Student: The target is the VWFC domain of Drosophila Sog: TECQFGKVLRELGSTWYADLGPPFGVMYCIKCECVAIPKKRRIVARVQCRNIKNECPPAKCDDPISLPGKCCKTCP

The starting antibody Fv is: VH: QVQLVQSGAEVKKPGASVKVSCKASGYISGAELYHWVRQAPGQGLEWMGRIVFLIGDAKYAPRLQDRVTMTRDTSTSTVYMELSSLRSEDTAVYYCARMRSTIPDYWGQGTTVTVSS VL: DVVMTQSPLSLPVTLGQPASISCKSSQSLVDSDGDNMLNWFQQRPGQSPRRLIYEASNRDSGVPDRFSGSGSGTDFTLKISRVEAEDVGVYYCMQMLELPLTFGQGTRLEIK

The predicted pose of the binder on its target:
């Protein structure tokens, strides 16, 4: 049992950053998981994604910056 | 199973703003892209922009970027498109749509916006 | 901006006969994975658009197999093998290679 995400098959329990494909790209603040969901007579695999921006640690500097490939701001 | 329901028709005067809503029901993974597409009477389709639902990241067509703002409310599963400084040529049906490769697309029913003196 | 040009703009067709719609782009629509980033949409009178074909040749779920897409690079074709009354409407190609996304002008299919 797997989740389809775009063109990629993902195993139950796996996590990944949402790659929305060209021209949209990877959304590093969106983390997705393939979860098992019980339905009436079966278990269905579904993708559930969350915004991880609120999980970023506090920056240790006054002017943190955003880097490519990173959701959380970092200090120079 | 997914439905996109848009707010009702609007009549506006030139120079005003309009804000159209698009509420999703059914399964939402969180990685959804919402597009806004408009169609003037008797004309073709024009892409206005898109918003990444969960994080609120929006990109706009260059022709419109000074006048359009797209936002969303995750608690109500709703996306919004606001167009300011309205002109008569903005008279159109405005559609929201969810589209990605390999997944079925979903379109709202359309919202007619009429701009007249 | 990528310009999308459709022909013909008006397409009268006899029921049961084939129809063919051309879409040409001002630049190649091949992405880095080799996929052709071209979609086809149908808009029936009074309705919202509906995607028929994605990535040039892949039929969406629920789309009848009389619809097919082909082509690559800059030249693309939508074919209907046997036109039915329900196929009346306007057909649009749209490129999804780069922002802003752009549509062709539309082809109005009518039963003559």
């Amino acid at each position: 049992t797997e989740c389809q995400f775009g063109k990629v098959l993902r195993e139950l329990g796996s996590t990944w950053y949402a790659d929305l494909g060209p021209p949209f790209g990877v959304m590093y603040c969106i983390k997705c998981e393939c979860v098992a969901i019980p339905k009436k007579r079966r278990i269905v695999a579904r993708v559930q994604c969350r915004n991880i921006k609120n999980e970023c640690p506090p920056a240790k500097c006054d002017d943190p910056i955003s880097l490519p490939g990173k959701c959380c701001k970092t200090c120079p | 199973q997914v439905q996109l329901v848009q707010s009702g028709a609007e009549v506006k005067k030139p120079g005003a703003s309009v804000k159209v809503s698009c509420k999703a029901s059914g399964y939402i993974s969180g990685a959804e892209l919402y597009h806004w597409v408009r169609q003037a009477p008797g004309q073709g389709l024009e892409w206005m922009g898109r918003i990444v639902f969960l994080i609120g990241d929006a990109k706009y067509a260059p022709r419109l970027q000074d006048r359009v703002t797209m936002t969303r409310d995750t608690s109500t599963s709703t996306v919004y498109m606001e167009l300011s400084s309205l002109r008569s040529e903005d008279t159109a049906v405005y559609y929201c749509a969810r589209m990605r490769s390999t997944i079925p697309d979903y379109w709202g029913q359309g919202t007619t916006v009429t701009v007249s003196s | 901006d990528v310009v999308m040009t459709q022909s013909p703009l008006s397409l009268p067709v006899t029921l049961g006969q084939p129809a063919s719609i051309s879409c040409k782009s001002s630049q190649s629509l091949v992405d880095s994975d080799g996929d052709n980033m071209l979609n086809w949409f149908q808009q029936r009178p009074g309705q919202s658009p509906r995607r028929l074909i994605y990535e040039a040749s892949n039929r969406d779920s629920g789309v009848p197999d009389r619809f097919s897409g082909s082509g690559s690079g800059t030249d693309f074709t939508l074919k209907i093998s046997r036109v039915e009354a329900e196929d009346v409407g306007v057909y649009y190609c749209m490129q999804m290679l780069e922002l802003p996304l752009t549509f062709g002008q539309g082809t109005r299919l009518e039963i003559k």

How does it sit?

Tutor: Every structure and outcome here is computed, with no binding measured. Numbering is sequential along each chain; binder residues are marked heavy or light, and unmarked ones are the target's.

In CDR-H1, heavy Y27 and S29 hydrogen-bond to a target strand's backbone at V47 and C49, while heavy A31 meets F5. Heavy L33, H35 and V52, with light M96 and L99, cover the hydrophobic loop residues L20, P23, F24 and M27. Heavy L54 and I55 lie against I30 and N51. CDR-H3 reaches L20 and K7, and K7 forms salt bridges with light D35 and E55.

Student: The first round is heavy S29→H + heavy V52→I + heavy A58→T. The serine meets V47 and C49, the valine L20 and M27, and the alanine nothing consistently. What happens?

Tutor: Predicted affinity is about unchanged, so the start remains the working design. Histidine keeps the backbone bond and adds F5, but both K7 salt bridges disappear. Gains and losses may cancel.

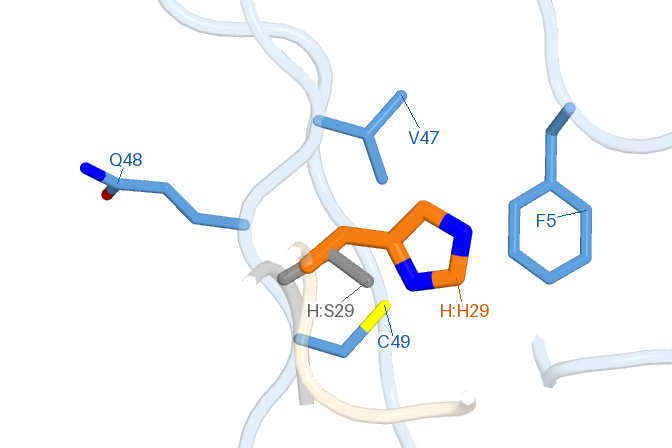
Heavy S29→H, old side chain gray and new orange, with target F5, V47, Q48 and C49 in blue. Each close-up shows one of several predicted models, with close polar atoms joined by dashes; some don't hold up in repeat predictions, and the text doesn't count them.

Student: And heavy V52→I alone, against L20 and M27?

Tutor: The predicted effect is neutral. Isoleucine touches the same pair, so its extra carbon seems to fit without adding much.

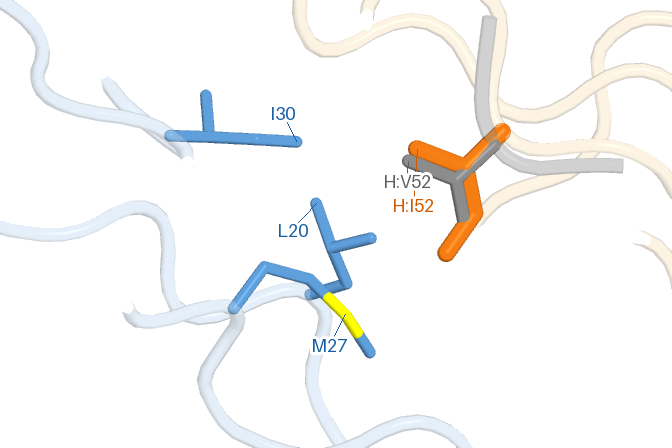
Heavy V52→I with target L20, M27 and I30.

Student: Heavy A31 rests against F5. What about heavy A31→Y?

Tutor: Predicted affinity falls sharply, and no reliable binding arrangement emerges. A space suited to a methyl group probably cannot hold an aromatic ring.

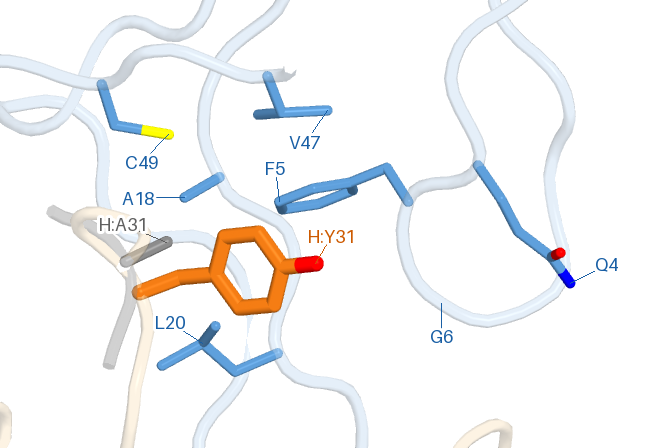
Heavy A31→Y amid target F5, A18, L20 and C49.

Student: Next is heavy R100→V + light D35→E. The arginine touches L20, and the aspartate pairs with K7.

Tutor: This is expected to reduce affinity greatly. The antibody's placement becomes uncertain, so contacts cannot tell us whether the shorter heavy side chain, the longer light one or both are responsible.

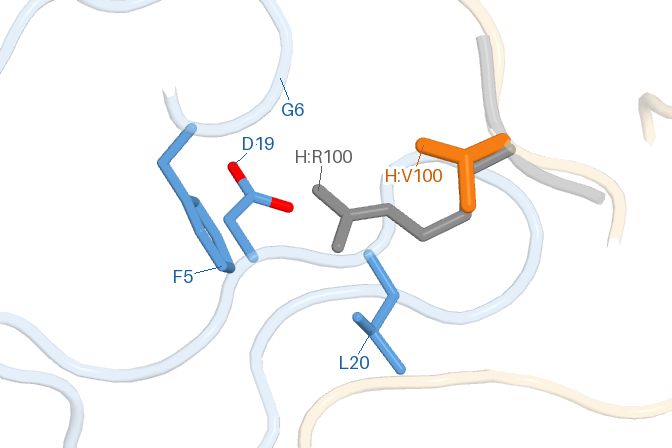
Heavy R100→V with target F5, G6, D19 and L20.

Student: What about heavy R100→E + heavy T102→D, whose old residues meet L20 and K7 respectively?

Tutor: Predicted affinity holds level. Glutamate lets go of L20, while aspartate meets G6 and hydrogen-bonds to the K7 backbone. Lost packing at heavy V52 and L54 may offset that bond.

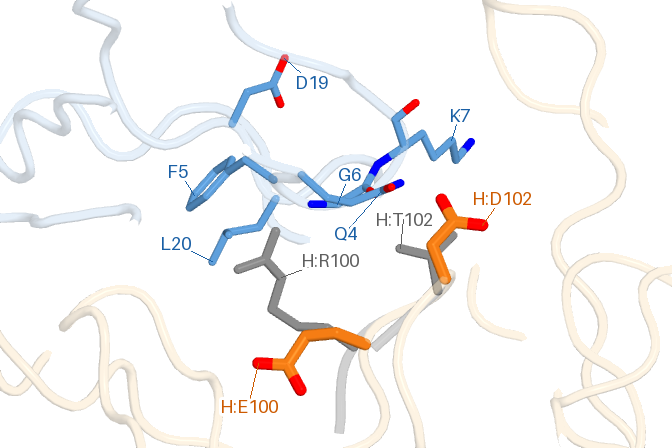
Heavy R100→E + heavy T102→D with target G6, K7, D19 and L20.

Student: Now heavy S29→F + heavy T102→Y + light L99→T, changing contacts with the V47 strand, K7 and P23.

Tutor: There is little predicted change. Phenylalanine reaches F5, tyrosine adds G6 and threonine keeps P23. Both hydrogen bonds to the strand vanish, however, perhaps cancelling the added packing.

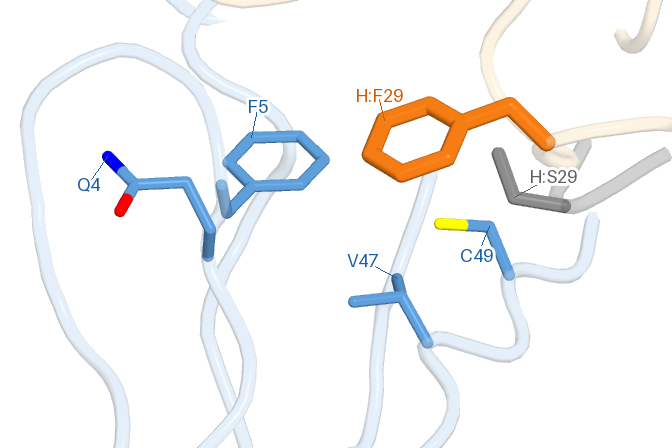
Heavy S29→F with target Q4, F5, V47 and C49.

Student: How does heavy V52→L fare, at the contact with L20 and M27?

Tutor: Predicted affinity decreases slightly. Leucine adds I30, but heavy Y27 loses R46 and its bond to V47. Unlike valine and isoleucine, leucine branches farther from the backbone, which may nudge the target aside.

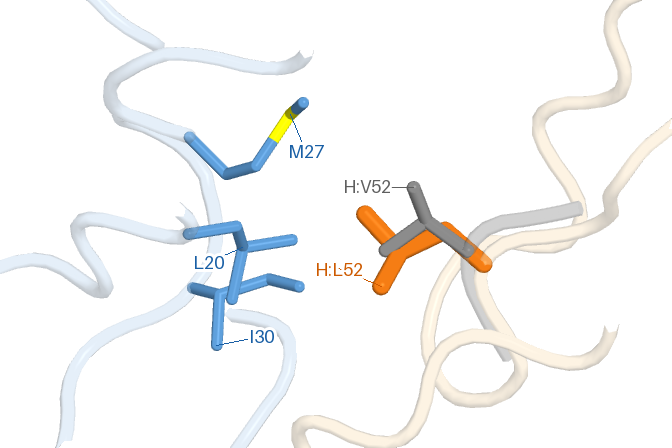
Heavy V52→L with target L20, M27 and I30.

Student: Take heavy S29→F + heavy S101→G + heavy T102→V. The first serine holds the strand, the second has no stable partner, and the threonine meets K7.

Tutor: The predicted effect is strongly negative, with no dependable model of the complex. Since this phenylalanine is tolerated in an earlier round, glycine loosening CDR-H3 is one possibility, but no swap is isolated.

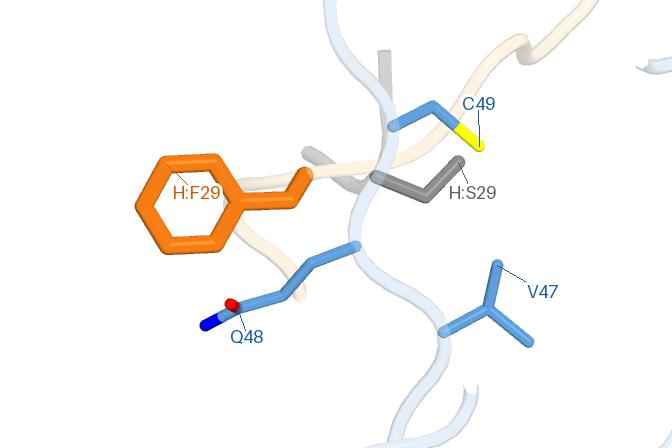
Heavy S29→F with target V47, Q48 and C49.

Student: And heavy R100→Q + heavy T102→V + light L99→E? Those sites touch L20, K7 and P23 respectively.

Tutor: Predicted affinity increases, and all three swaps enter the working design. Glutamine only grazes L20, valine keeps K7, and glutamate spans P23 and F24. The broader loop contact may help, as may less positive charge near K7, but the credit cannot be divided.

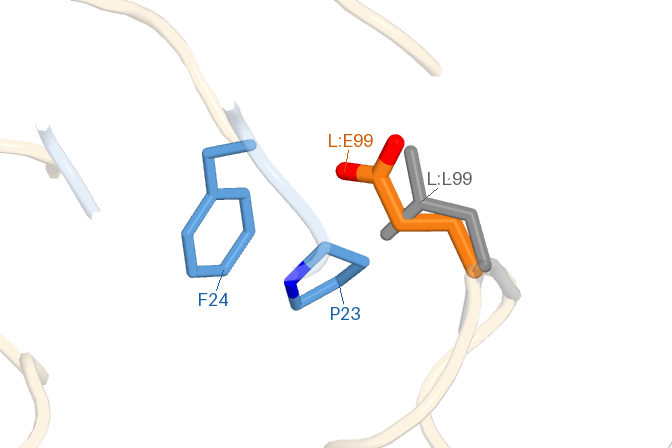
Light L99→E with target P23 and F24.

Student: Heavy Y27 lies against R46 and V47, bonding to the latter's backbone. What does heavy Y27→D do?

Tutor: It is expected to reduce affinity. Aspartate finds no lasting partner despite the nearby arginine; heavy S29 also loses the strand, and heavy A31 loses F5. The tyrosine probably helps seat the whole loop.

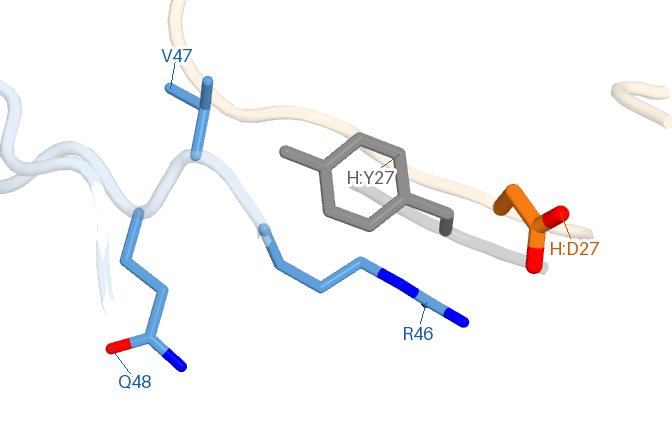
Heavy Y27→D with target R46, V47 and Q48.

Student: Next is heavy S29→Y + heavy Q100→I + heavy I103→L. The serine holds V47 and C49; the others just brush L20 and G6.

Tutor: Predicted affinity stays much the same. Tyrosine adds F5 and keeps the backbone bond, but isoleucine has no stable contact and leucine only skims Q4 and G6. The CDR-H3 swaps seem to bury little new surface.

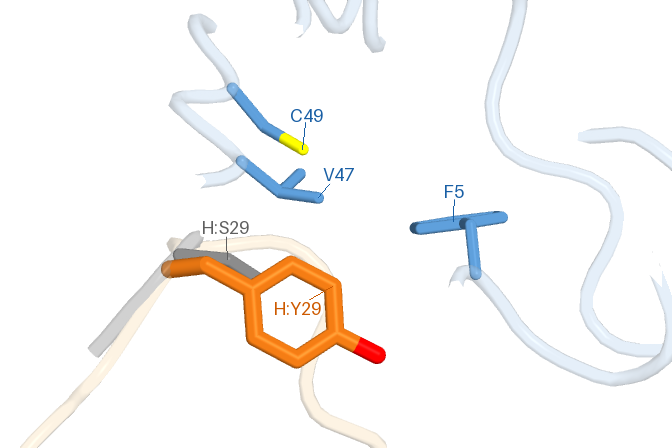
Heavy S29→Y with target F5, V47 and C49.

Student: What about heavy S29→H alone, at that same strand contact?

Tutor: Predicted affinity rises, and the working design takes the histidine. It adds F5 while preserving V47 and the C49 backbone bond, which likely explains the gain. Unlike in the first round, the K7 salt bridges survive.

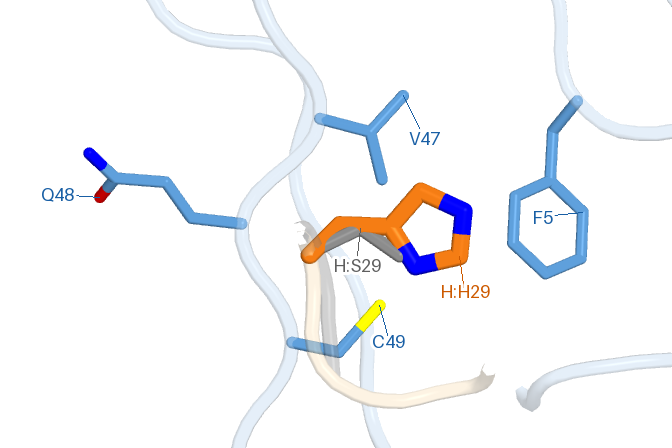
Heavy S29→H with target F5, V47, Q48 and C49.

Student: Then heavy S101→V + light M37→I, where the old residues graze K7 and P22?

Tutor: The predicted effect is about neutral, so neither is kept. Valine settles against K7 while isoleucine loses P22, possibly an even trade.

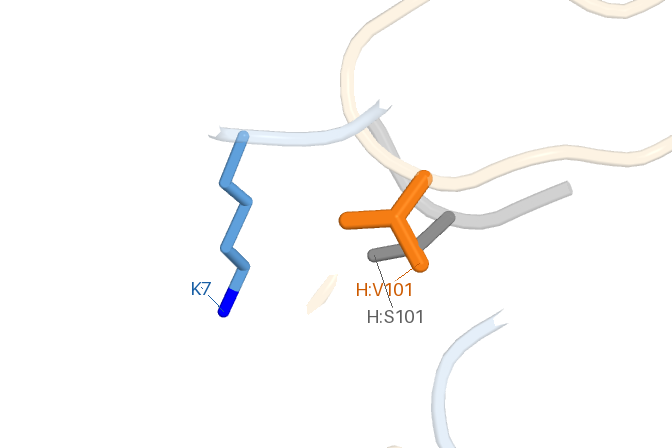
Heavy S101→V with target K7.

Student: Consider heavy I103→V + heavy D105→T + light E98→Q. Neither heavy residue has a consistent contact, and the glutamate skims P23.

Tutor: Predicted affinity decreases. Valine gains G6 and glutamine still skims P23, so the contacts don't explain it. Removing two negative charges might affect loop shape or electrostatics.

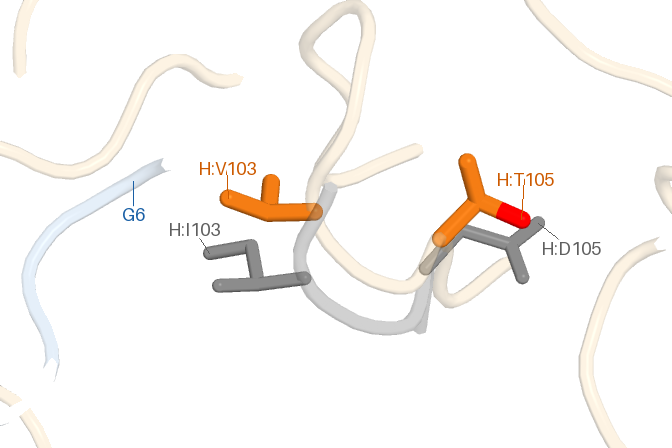
Heavy I103→V + heavy D105→T with target G6.

Student: And heavy I28→T + heavy V52→I? The first site has no regular partner, and the second meets L20 and M27.

Tutor: Predicted affinity hardly moves. Threonine brushes V47, and isoleucine again seems interchangeable with valine, touching the same pair.

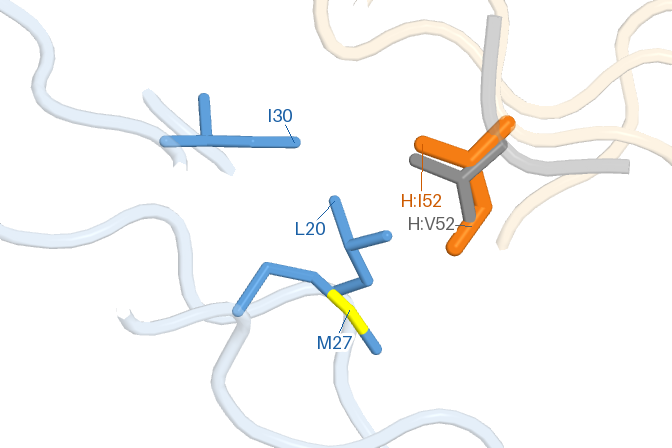
Heavy V52→I with target L20, M27 and I30.

Student: Now heavy A31→I + light E99→F. The alanine meets F5, the glutamate P23 and F24.

Tutor: Predicted affinity falls steeply. Isoleucine adds A18, L20, I30 and C49, yet heavy Y27 and H29 lose their bonds to the strand backbone, and phenylalanine keeps only P23. Given the earlier tyrosine result, bulk at heavy 31 probably pries CDR-H1 away, though the light swap may contribute.

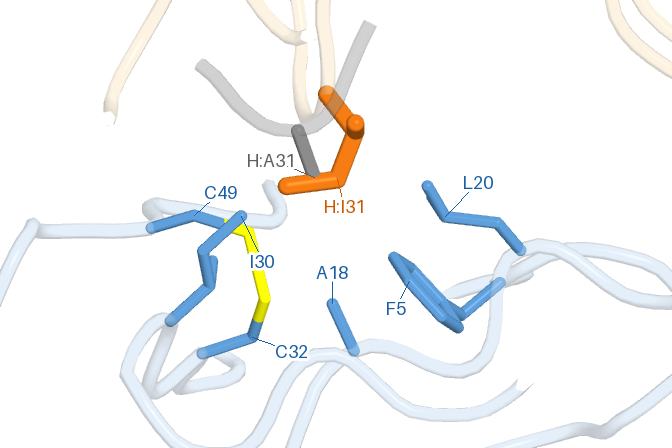
Heavy A31→I amid target F5, A18, L20, I30, C32 and C49.

Student: What of heavy Q100→F + heavy S101→T? The glutamine lightly touches D19 and L20, the serine K7.

Tutor: The pair is expected to enhance affinity and joins the working design. Phenylalanine lies against F5, G6 and L20, and threonine against K7. The ring plausibly links two hydrophobic parts of the target, though both swaps could matter.

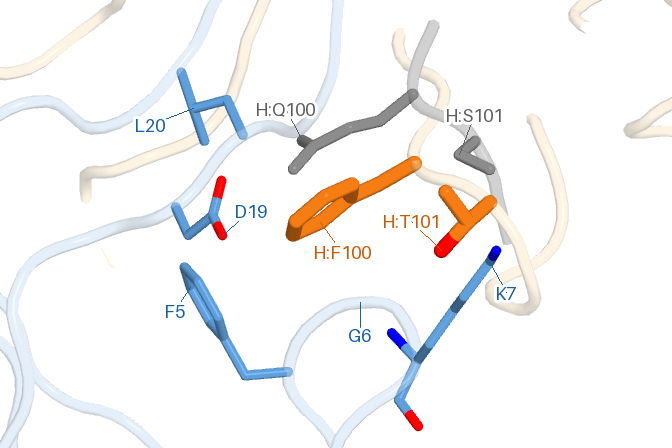
Heavy Q100→F + heavy S101→T with target F5, G6, K7, D19 and L20.

Student: Heavy F100→R puts the original residue back at that contact with F5, G6 and L20. What follows?

Tutor: The predicted effect is strongly negative, and the binding geometry is no longer trustworthy. Trading the ring for a charge probably sacrifices hydrophobic packing. The starting design accommodates arginine, though, so the penalty seems to depend on the other swaps.

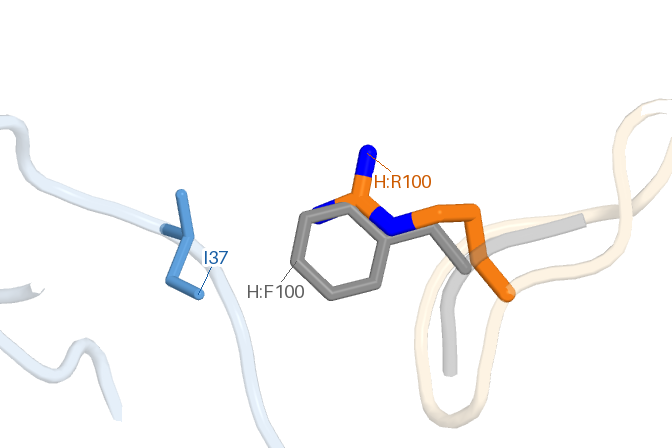
Heavy F100→R, with the old binder overlaid on the new pose, and target I37.

Student: And heavy T101→V, where the threonine rests against K7?

Tutor: Predicted affinity rises slightly, and the swap is kept. Valine sits against G6 instead, and heavy V102 gains G6 too. Replacing a hydroxyl with a methyl may let the loop settle closer.

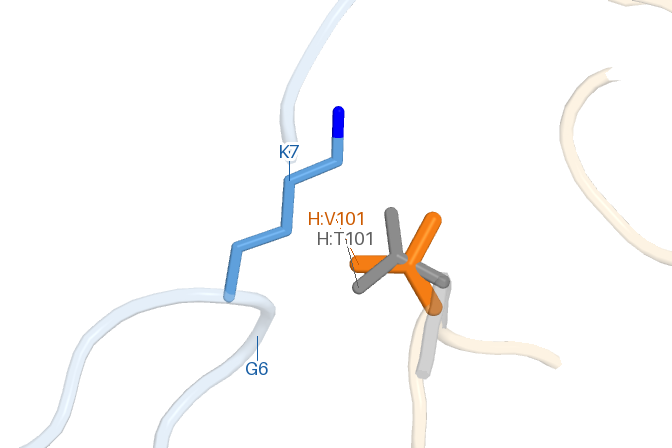
Heavy T101→V with target G6 and K7.

Student: Which design comes out best overall?

Tutor: The one carrying heavy S29→H + heavy R100→F + heavy S101→V + heavy T102→V + light L99→E. Its predicted affinity is far above the start's, and its interface is confidently modelled: VH: QVQLVQSGAEVKKPGASVKVSCKASGYIHGAELYHWVRQAPGQGLEWMGRIVFLIGDAKYAPRLQDRVTMTRDTSTSTVYMELSSLRSEDTAVYYCARMFVVIPDYWGQGTTVTVSS VL: DVVMTQSPLSLPVTLGQPASISCKSSQSLVDSDGDNMLNWFQQRPGQSPRRLIYEASNRDSGVPDRFSGSGSGTDFTLKISRVEAEDVGVYYCMQMLEEPLTFGQGTRLEIK

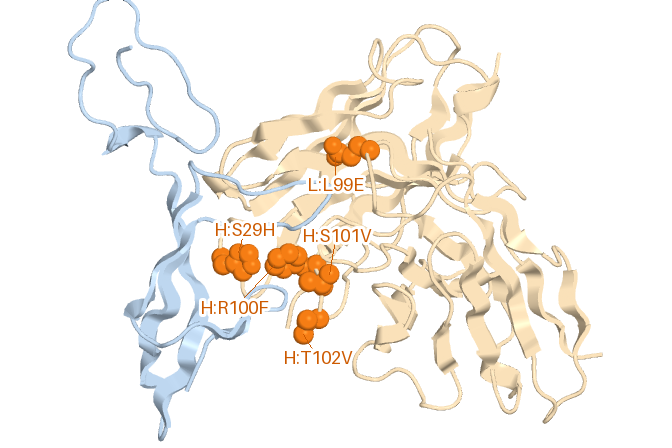
The final complex, target pale blue and binder pale orange, with side chains changed from the start as orange spheres.

Student: So what does this target want from a binder?

Tutor: The predictions favor a CDR-H1 seated on the target strand, with tyrosine at heavy 27 and histidine at heavy 29 holding the backbone of V47 and C49, and a small alanine at heavy 31 beside F5. In CDR-H3 they favor phenylalanine at heavy 100, spanning F5 and L20, followed by compact valines near G6.

The best model also keeps the largely hydrophobic cover from heavy L33, H35, V52, L54 and I55 and light M96. Light E99 lies along P23 and F24, and acidic light D35 and E55 pair with K7, although most of these positions are never varied alone.

The predictions disfavor bulk at heavy 31, aspartate at heavy 27, arginine at heavy 100 in the remodelled loop and, mildly, leucine at heavy 52. Extra packing is not predicted to pay when it costs the hydrogen bonds to the strand.